Mutating an antibody Fv against an MbtH-like domain-containing protein

Target, an MbtH-like domain-containing protein: MTSVFDRDDIQFQVVVNHEEQYSIWPDYKAIPNGWRAVGKSGLKKDCLAYIDEVWTDMRPLSLRQQMAEAAAQ

Starting Fv, with the heavy chain (HC) and light chain (LC) each numbered sequentially: VH: EVQLVESGGALVQPGRSLRLSCAASGFSSSHKRFHWVRQAPGKGLEWVSGIAGPKDKTGYADSVKGRFTISRDNAKNSLYLQVNSLRAEDTALYYCVKLNALAIVLGYGGYIIAYWGQGTLVTVSS VL: DIVMTQFPLSLPVTPGEPASISCRSSQSFYQSPFSSGVDWYLQKPGQSPQLLIYLVSNRASGVPDRFSGSGSGTDFTLKISRVEAEDVGVYYCMQGFYWITFGQGTRLEIK

Folding the sequences together gives this model.
């Protein structure tokens, strides 16, 4: 990326969607439809560290549920 | 600079146990996503176990479930693998690895294995 | 569990010729609006594996542009436009969405 997402010196926030997928987002820009803030902000490295701690299963929620239902059969 | 140093590998008979250790250093954050990956002589890479997240969520390959237990000591930056009921097919070089996050934008991004140790050799021979 | 299947498992190549390695996942990781997939690692003889391609198509730092990755859904491909002697080794695809799964590896050799 050659955009704002390459900057290490601006404030980001962490956002999440209904599939429990995470993203960083500039804290000065409107959050895209379908995403919501989780209450974590900071520099890119701080936001990525948070995501690394909380997003341990990167499968979309719908896939996780599908695979869990299949395993229970 | 992140460094991962494994120890505890040995030559043992089937049915015995070992405790593998990984001393980690050079971390600039509280990132705690570690895994064990093994490679049998002349064979491919095989994920063995991982530990991640603030509640120490663990995972195991089917081939080791019930026999291996991953743990860590965050105060010592150390990762452990208790390997019980060893079998000949467990013979391998065991690597300690750490995943690093890349930029993650709207779900596009991910994790890579950024650092590999040199490995510790476990040989199970009757 | 998620299974990653590579082919071919052995790939002898004449220097200067192209090479192509396929990786197939037992589960699709594609979810609209996202496109996501696999990483590729190279293990040169006597060395630990090193990252080659991440997130399907992005070259890691220092990787020559003769390496490229593509794919989506369940089917992914690594290509080398012109094989050089230093490219000898075993190539692995990997998924990291739910723990880690490696493909079986593709041994690239100079014939």
């Amino acid at each position: 990326m050659t955009s704002v997402f390459d900057r290490d010196d601006i404030q980001f926030q962490v956002v999440v969607n209904h599939e429990e997928q995470y993203s960083i987002w500039p804290d000065y820009k409107a959050i895209p439809n379908g995403w919501r803030a989780v209450g974590k902000s900071g520099l890119k490295k701080d936001c990525l560290a948070y995501i690394d701690e909380v997003w341990t299963d990167m499968r979309p929620l719908s896939l996780r549920q599908q695979m869990a239902e299949a395993a229970a059969q | 600079e992140v460094q991962l140093v494994e120890s505890g590998g040995a030559l043992v008979q089937p049915g015995r146990s070992l405790r593998l250790s990984c001393a980690a250093s050079g971390f600039s954050s509280s990132h705690k996503r570690f895994h064990w990956v093994r490679q049998a002589p002349g064979k491919g890479l095989e994920w063995v176990s991982g530990i991640a997240g603030p509640k120490d969520k663990t995972g195991y390959a089917d081939s080791v479930k019930g026999r291996f237990t991953i743990s860590r000591d965050n105060a010592k930056n150390s990762l452990y693998l208790q390997v019980n009921s060893l079998r000949a097919e467990d013979t391998a070089l065991y690597y300690c690895v750490k995943l690093n996050a890349l930029a993650i934008v709207l779900g596009y991004g991910g994790y890579i294995i950024a650092y590999w140790g040199q490995g510790t050799l476990v040989t199970v021979s009757s | 569990d998620i299974v990653m299947t590579q082919f071919p498992l052995s790939l002898p190549v004449t220097p200067g010729e192209p090479a192509s390695i396929s990786c197939r996942s037992s589960q699709s990781f594609y979810q609209s609006p996202f496109s996501s997939g696999v990483d590729w690692y190279l293990q040169k003889p006597g060395q630990s594996p090193q990252l080659l391609i991440y997130l399907v198509s992005n070259r890691a730092s220092g990787v020559p542009d003769r390496f490229s990755g593509s794919g989506s859904g369940t089917d992914f491909t690594l290509k080398i436009s012109r094989v050089e002697a230093e490219d000898v080794g075993v190539y692995y695809c990997m998924q990291g969405f739910y723990w880690i799964t490696f493909g079986q590896g593709t041994r690239l050799e100079i014939k």

All structures were modelled, and every statement about binding is a prediction drawn from those models, not a measurement.

Step 1 introduced HC G107Q and LC Y98N, and computed binding went down. In the parent, HC G107 in CDR-H3 had grazed target Y22 and W35, while the ring of LC Y98 in CDR-L3 lay against target D57 and R59. The variant could not be placed reliably, so crowding by glutamine and loss of the ring remained only possible causes. The starting design stayed the parent.

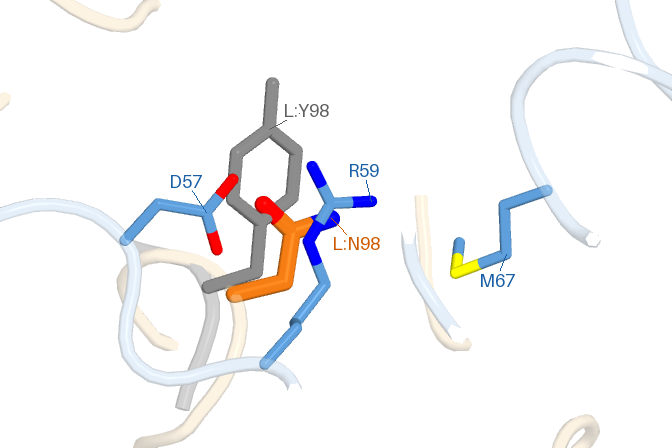
LC Y98N near target D57, R59 and M67, with the old side chain gray, the new one orange and target residues blue. Only one of the repeated predictions is pictured each time, with dashes for its possible hydrogen bonds; some don't hold up in repeat predictions, and the text doesn't count them.

Step 2 combined HC P54K, LC Q31L and LC G37L. Computed binding went up. HC P54 had only brushed target E53, whereas the lysine rested against it and formed a backbone-to-backbone hydrogen bond, plausibly because replacing proline frees the main chain and restores its amide hydrogen. LC L37 reached target M58, giving the methionine a nonpolar partner where glycine had offered none. LC L31 lost the glutamine's contact with target P60. All three mutations were carried forward, their separate shares unknown.

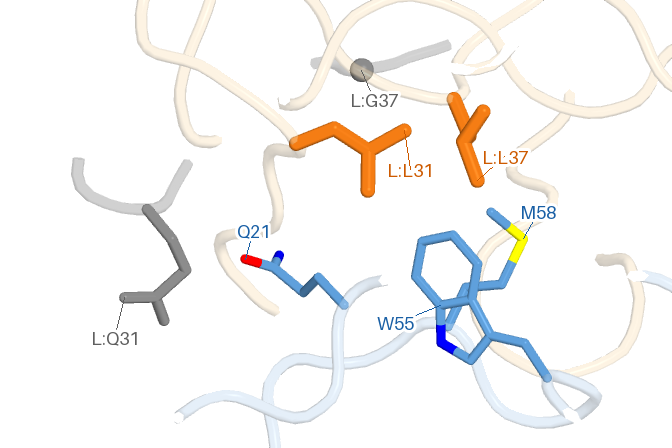
LC Q31L and LC G37L with target Q21, W55 and M58, the old binder overlaid on the new pose.

In step 3, HC G53D and LC L37F sent computed binding sharply down. HC G53 had sat close to target D52, E53 and T56, where an aspartate would add bulk and negative charge beside two acids. Phenylalanine may also have been too large for the place LC L37 occupied against target M58. No dependable model emerged to check either idea, and the pair was dropped.

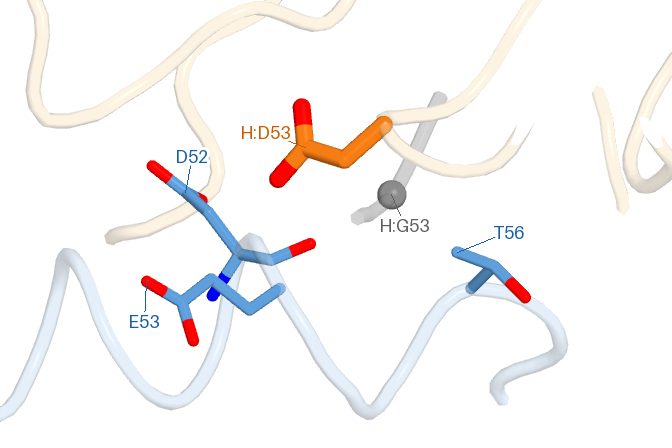
HC G53D overlaid on the parent's pose beside target D52, E53 and T56.

Step 4 paired HC R33L with LC S28N, and computed binding fell steeply. HC R33 in CDR-H1 had hydrogen-bonded to the backbone of target W55 and T56, which a leucine side chain cannot do. LC S28 had made only glancing contact with target L63. The arginine therefore seemed the greater loss, although the variant's position was uncertain. The parent was retained.

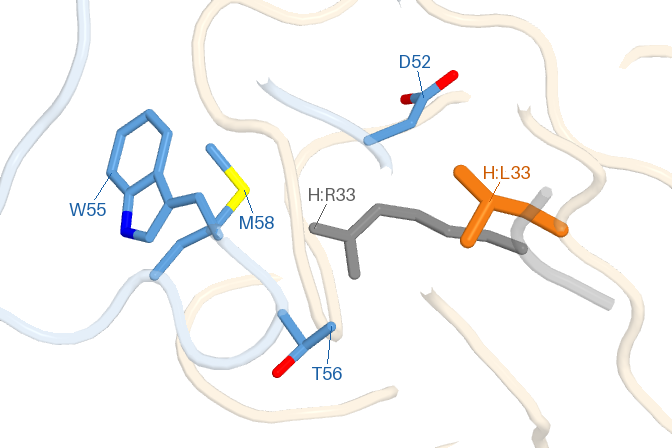
HC R33L on the parent's pose, with target D52, W55, T56 and M58.

Step 5 made four mutations: HC R33D, HC K57Y, HC V105F and LC F97I. Computed binding dropped far below the parent's, and none was kept. Aspartate could not donate the arginine's hydrogen bonds to target W55 and T56. Aromatic rings arrived where HC K57 had skimmed target T56 and HC V105 had fitted against target F5 and I24, while LC F97 gave up its ring beside target M58 and R59. Without a trustworthy structure, the effects could not be separated.

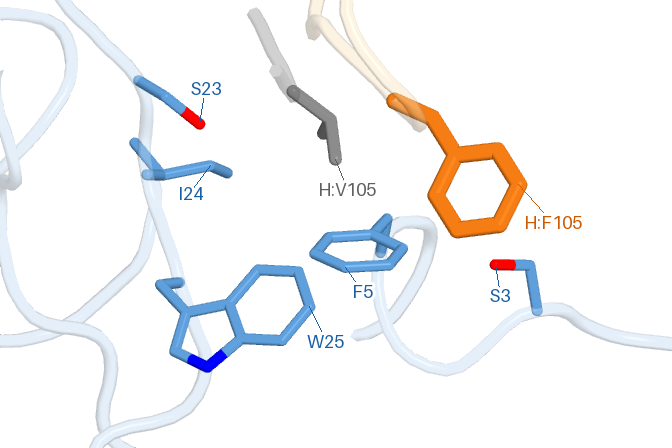
HC V105F on the parent's pose among target S3, F5, S23, I24 and W25.

With HC L106D and HC Y111N in step 6, computed binding went down heavily. HC L106 had nestled among target W25, P32 and W35, a hydrophobic patch where burying a carboxylate should be costly. HC Y111 had hydrogen-bonded to target D52 and leaned on M58, and asparagine was probably too short to do both. The new contacts were unresolved, and the variant was discarded.

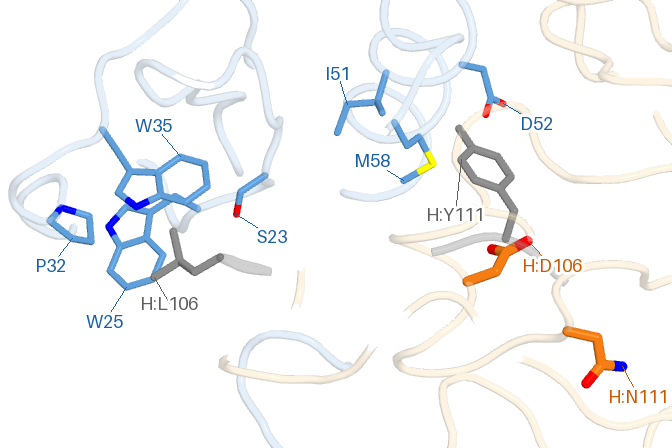
HC L106D and HC Y111N on the parent's pose, with target W25, P32, W35, D52 and M58.

Step 7 tried HC G53A, HC Y111I, LC F97K and LC Y98I. The result was a large fall in computed binding, so the parent stood. Three aromatic side chains that had covered target D52, D57, M58 and R59 disappeared together, along with the hydrogen bond from HC Y111 to target D52. Even the added methyl of HC A53 may have been unwelcome, but the complex was too uncertain to tell.

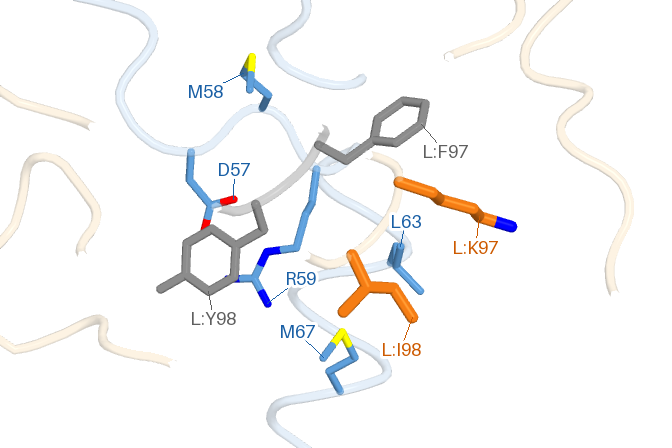
LC F97K and LC Y98I beside target D57, M58, R59, L63 and M67.

Step 8 brought together HC R33G and HC G53D, and computed binding went down sharply. Glycine left no side chain to reach the backbone of target W55 and T56, and the aspartate would sit near target D52 and E53. Removing a positive charge while adding a negative one probably suited this acidic surface poorly, though no reliable pose confirmed it. Both were rejected.

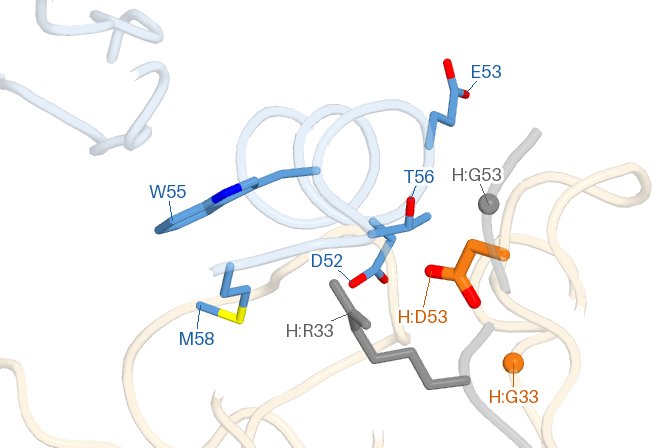
HC R33G and HC G53D on the parent's pose, near target D52, E53, W55 and T56.

Step 9 tested HC K57V with LC F97L, and computed binding rose. HC V57 settled against target T56, which the lysine had only skimmed, perhaps because a compact nonpolar group suits the threonine methyl. LC L97 preserved the backbone hydrogen bond to target M58 and the contacts with M58 and R59. Elsewhere, HC A52 met target T56, HC I104 met target I51 and LC L31 met target P60, while HC Y111 lost its packing against target D52. This variant became the parent.

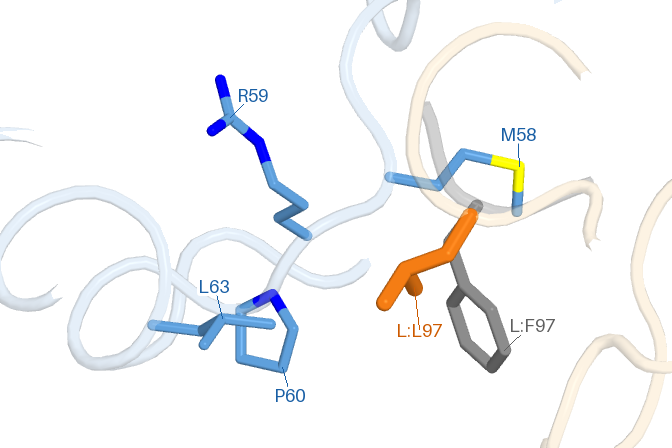
LC F97L with target M58, R59, P60 and L63.

In step 10, HC K32D, HC R33H and LC S32G took computed binding a long way down. HC K32 had formed a salt bridge with target D52, so reversing its charge likely turned attraction into repulsion. Histidine probably lacked the reach of HC R33 toward the backbone of target W55 and T56. LC S32 had held no lasting contact. The variant had no well-defined placement and was set aside.

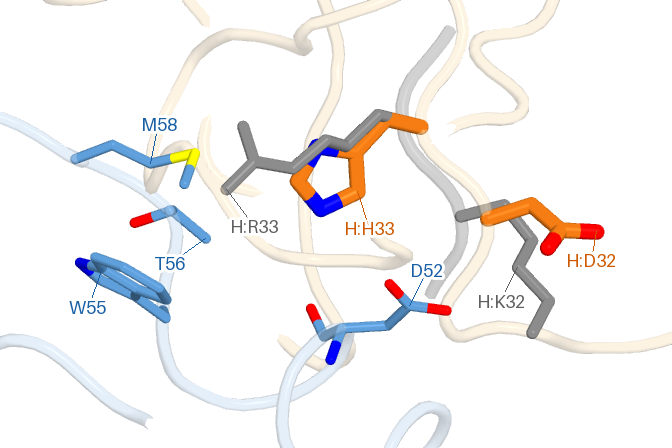
HC R33H and HC K32D on the parent's pose, with target D52, W55, T56 and M58.

Step 11 introduced HC S29I and HC A103V. Computed binding went up, and both were carried forward. HC position 29 made no persistent contact before or after, and HC V103 only just reached target F5. HC V105 gained a contact with target W25, but HC I104 lost those with target L48 and I51. These mixed shifts did not clearly explain the gain.

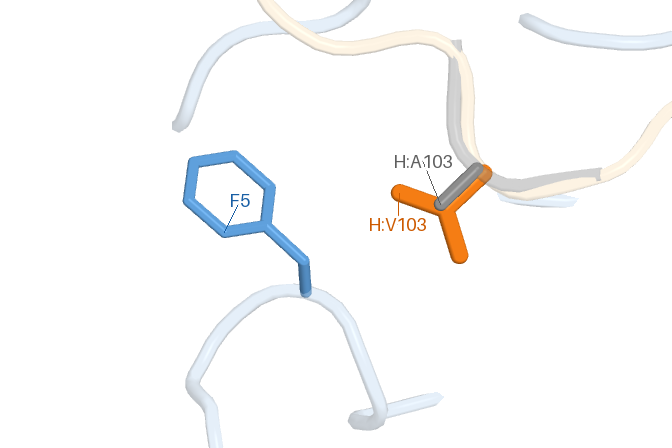
HC A103V next to target F5.

Step 12 combined HC K32R, HC K54E, LC F34L and LC Y98R, and computed binding declined steeply. HC R32 kept the salt bridge to target D52. HC E54, however, lost both the backbone hydrogen bond and the packing with target E53, consistent with repulsion between acids. LC L34 no longer reached target Q21 and W55 as the phenylalanine had. LC R98 formed a salt bridge with target D57 but put its positive charge close to R59. HC R33 and HC V57 also lost interactions with target T56. The parent was kept.

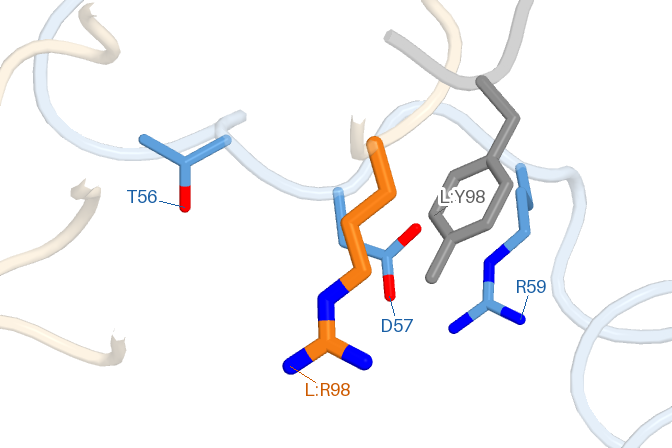
LC Y98R beside target T56, D57 and R59.

Step 13 applied HC R33L, HC G53Q, HC L106R and HC G107N. Computed binding went far down, and the set was abandoned. It removed the arginine that had bonded to target W55 and T56, enlarged two glycines lying close to the target, and put a charge where leucine had rested among target W25, P32 and W35. Any of these could have contributed, and no credible pose was available to distinguish them.

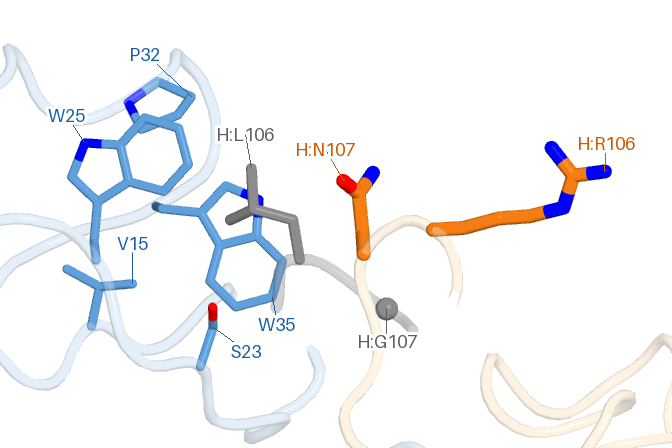
HC L106R and HC G107N on the parent's pose, with target V15, S23, W25, P32 and W35.

For step 14, HC G53Y and LC L37F gave a large drop in computed binding. The rings replaced a glycine near target D52, E53 and T56 and a leucine against target M58. Tyrosine is neutral, so bulk offered a simpler shared explanation for this and step 3 than charge did. Both steps included LC L37F, however, and neither gave a dependable structure. The parent remained in place.

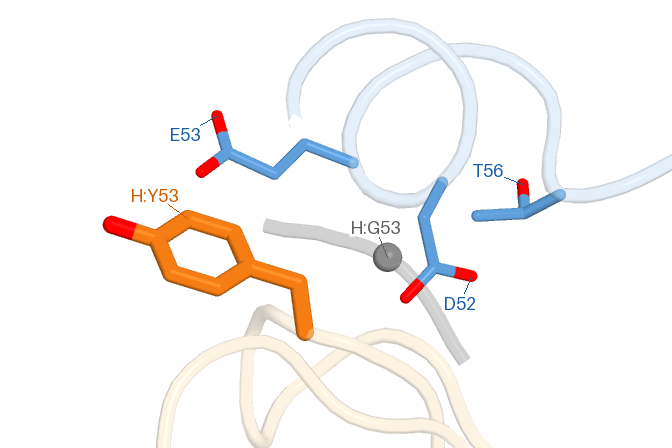
HC G53Y near target D52, E53 and T56.

Step 15 tried HC H31V and HC L102R, and computed binding was essentially unchanged. Valine lay against target E53 as histidine had. HC R102 made no stable contact, but the leucine had scarcely reached target L48, so there seemed little to lose. HC I104 regained target L48 while HC V105 lost target W25. Neither mutation was adopted.

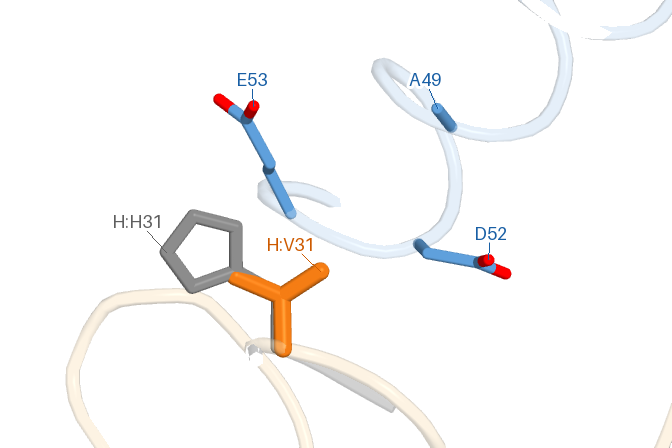
HC H31V with target A49, D52 and E53.

In step 16, HC G53S, HC Y111G, LC F34M and LC L97I drove computed binding sharply down. Glycine stripped away the HC Y111 side chain that had linked target D52 and M58, and serine added bulk near target D52, E53 and T56. LC F34 lost its ring beside target Q21 and W55, and isoleucine changed the branching beside target M58 and R59. The variant could not be positioned with confidence, leaving the cause open, and it was dropped.

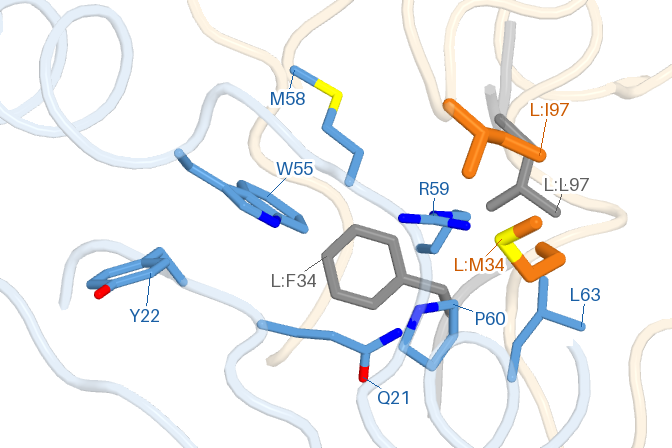
LC L97I and LC F34M with target Q21, W55, M58, R59 and L63.

Step 17 introduced HC H31G, HC K32R, HC V105S and LC Y98D. Computed binding went up, and all four were kept. Where HC K32 had bridged only to target D52, arginine formed salt bridges with both D52 and E53 and hydrogen-bonded to the backbone of target A49. HC G31 touched target E53 more lightly than histidine had and may have made room, since the same arginine had engaged only D52 in step 12. HC S105 kept target F5 but lost I24 and W25. LC D98 left target D57 and stayed against R59, a suitable neighbour for an acid, although no salt bridge appeared. In CDR-H3, HC I104 lost its backbone hydrogen bonds to target S23 and I24, while HC G107 gained one to target S23, HC V103 met target I24 and HC A101 met target L48.

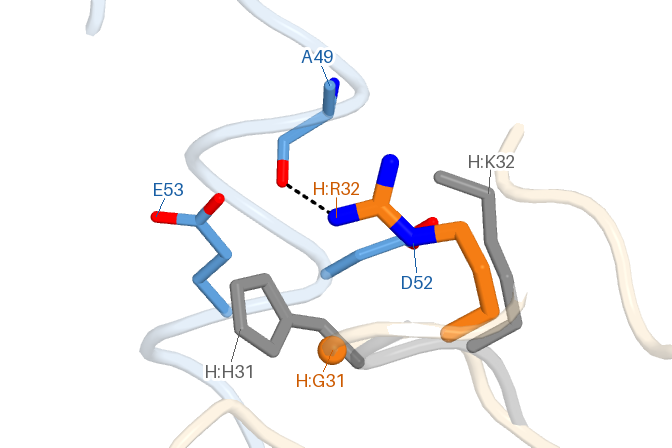
HC K32R and HC H31G beside target A49, D52 and E53.

The step 17 design was the best overall, with computed binding far above that of the start. It carried HC S29I, H31G, K32R, P54K, K57V, A103V and V105S, together with LC Q31L, G37L, F97L and Y98D.

Final Fv: VH: EVQLVESGGALVQPGRSLRLSCAASGFSISGRRFHWVRQAPGKGLEWVSGIAGKKDVTGYADSVKGRFTISRDNAKNSLYLQVNSLRAEDTALYYCVKLNALVISLGYGGYIIAYWGQGTLVTVSS VL: DIVMTQFPLSLPVTPGEPASISCRSSQSFYLSPFSSLVDWYLQKPGQSPQLLIYLVSNRASGVPDRFSGSGSGTDFTLKISRVEAEDVGVYYCMQGLDWITFGQGTRLEIK

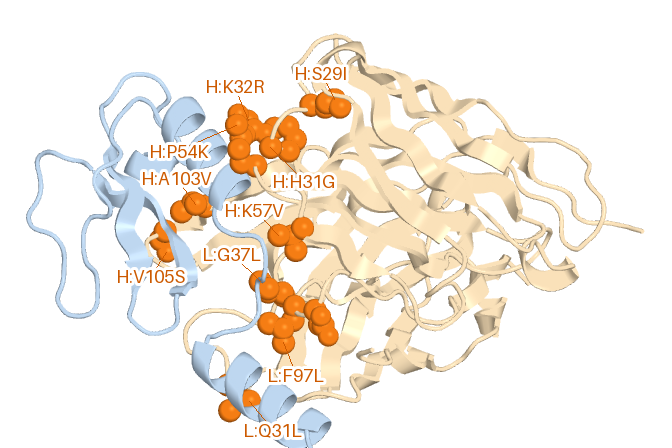
The whole final complex, with the target pale blue, the binder pale orange and side chains that differ from the start as orange spheres.

Because mutations always came in groups, the preferences at single positions remained inferences. Along target A49 to T56, the predictions favored positive charge and hydrogen-bond donors: HC R32 for target D52 and E53, HC R33 for the backbone of target W55 and T56, and HC K54 alongside target E53. HC Y111 added a hydrogen bond to target D52 and cover for M58, and the small nonpolar HC A52 and HC V57 lay against target T56.

Elsewhere, the predictions favored hydrophobic side chains of fitting size: leucine at HC 106 among target W25, P32 and W35, valine at HC 103 by target F5 and I24, and phenylalanine at LC 34 by target Q21 and W35. Leucine suited LC 37, against target M58, and LC 97, against target R59 and L63. HC 105 accommodated serine, and LC 98 accommodated tyrosine or aspartate.

Computed binding fell sharply in every variant that replaced HC R33, HC G53, HC L106, HC Y111 or LC F34. The predictions thus favored keeping those residues and avoiding acids that face target D52 and E53, charges in the tryptophan patch, and any side chain at HC 53.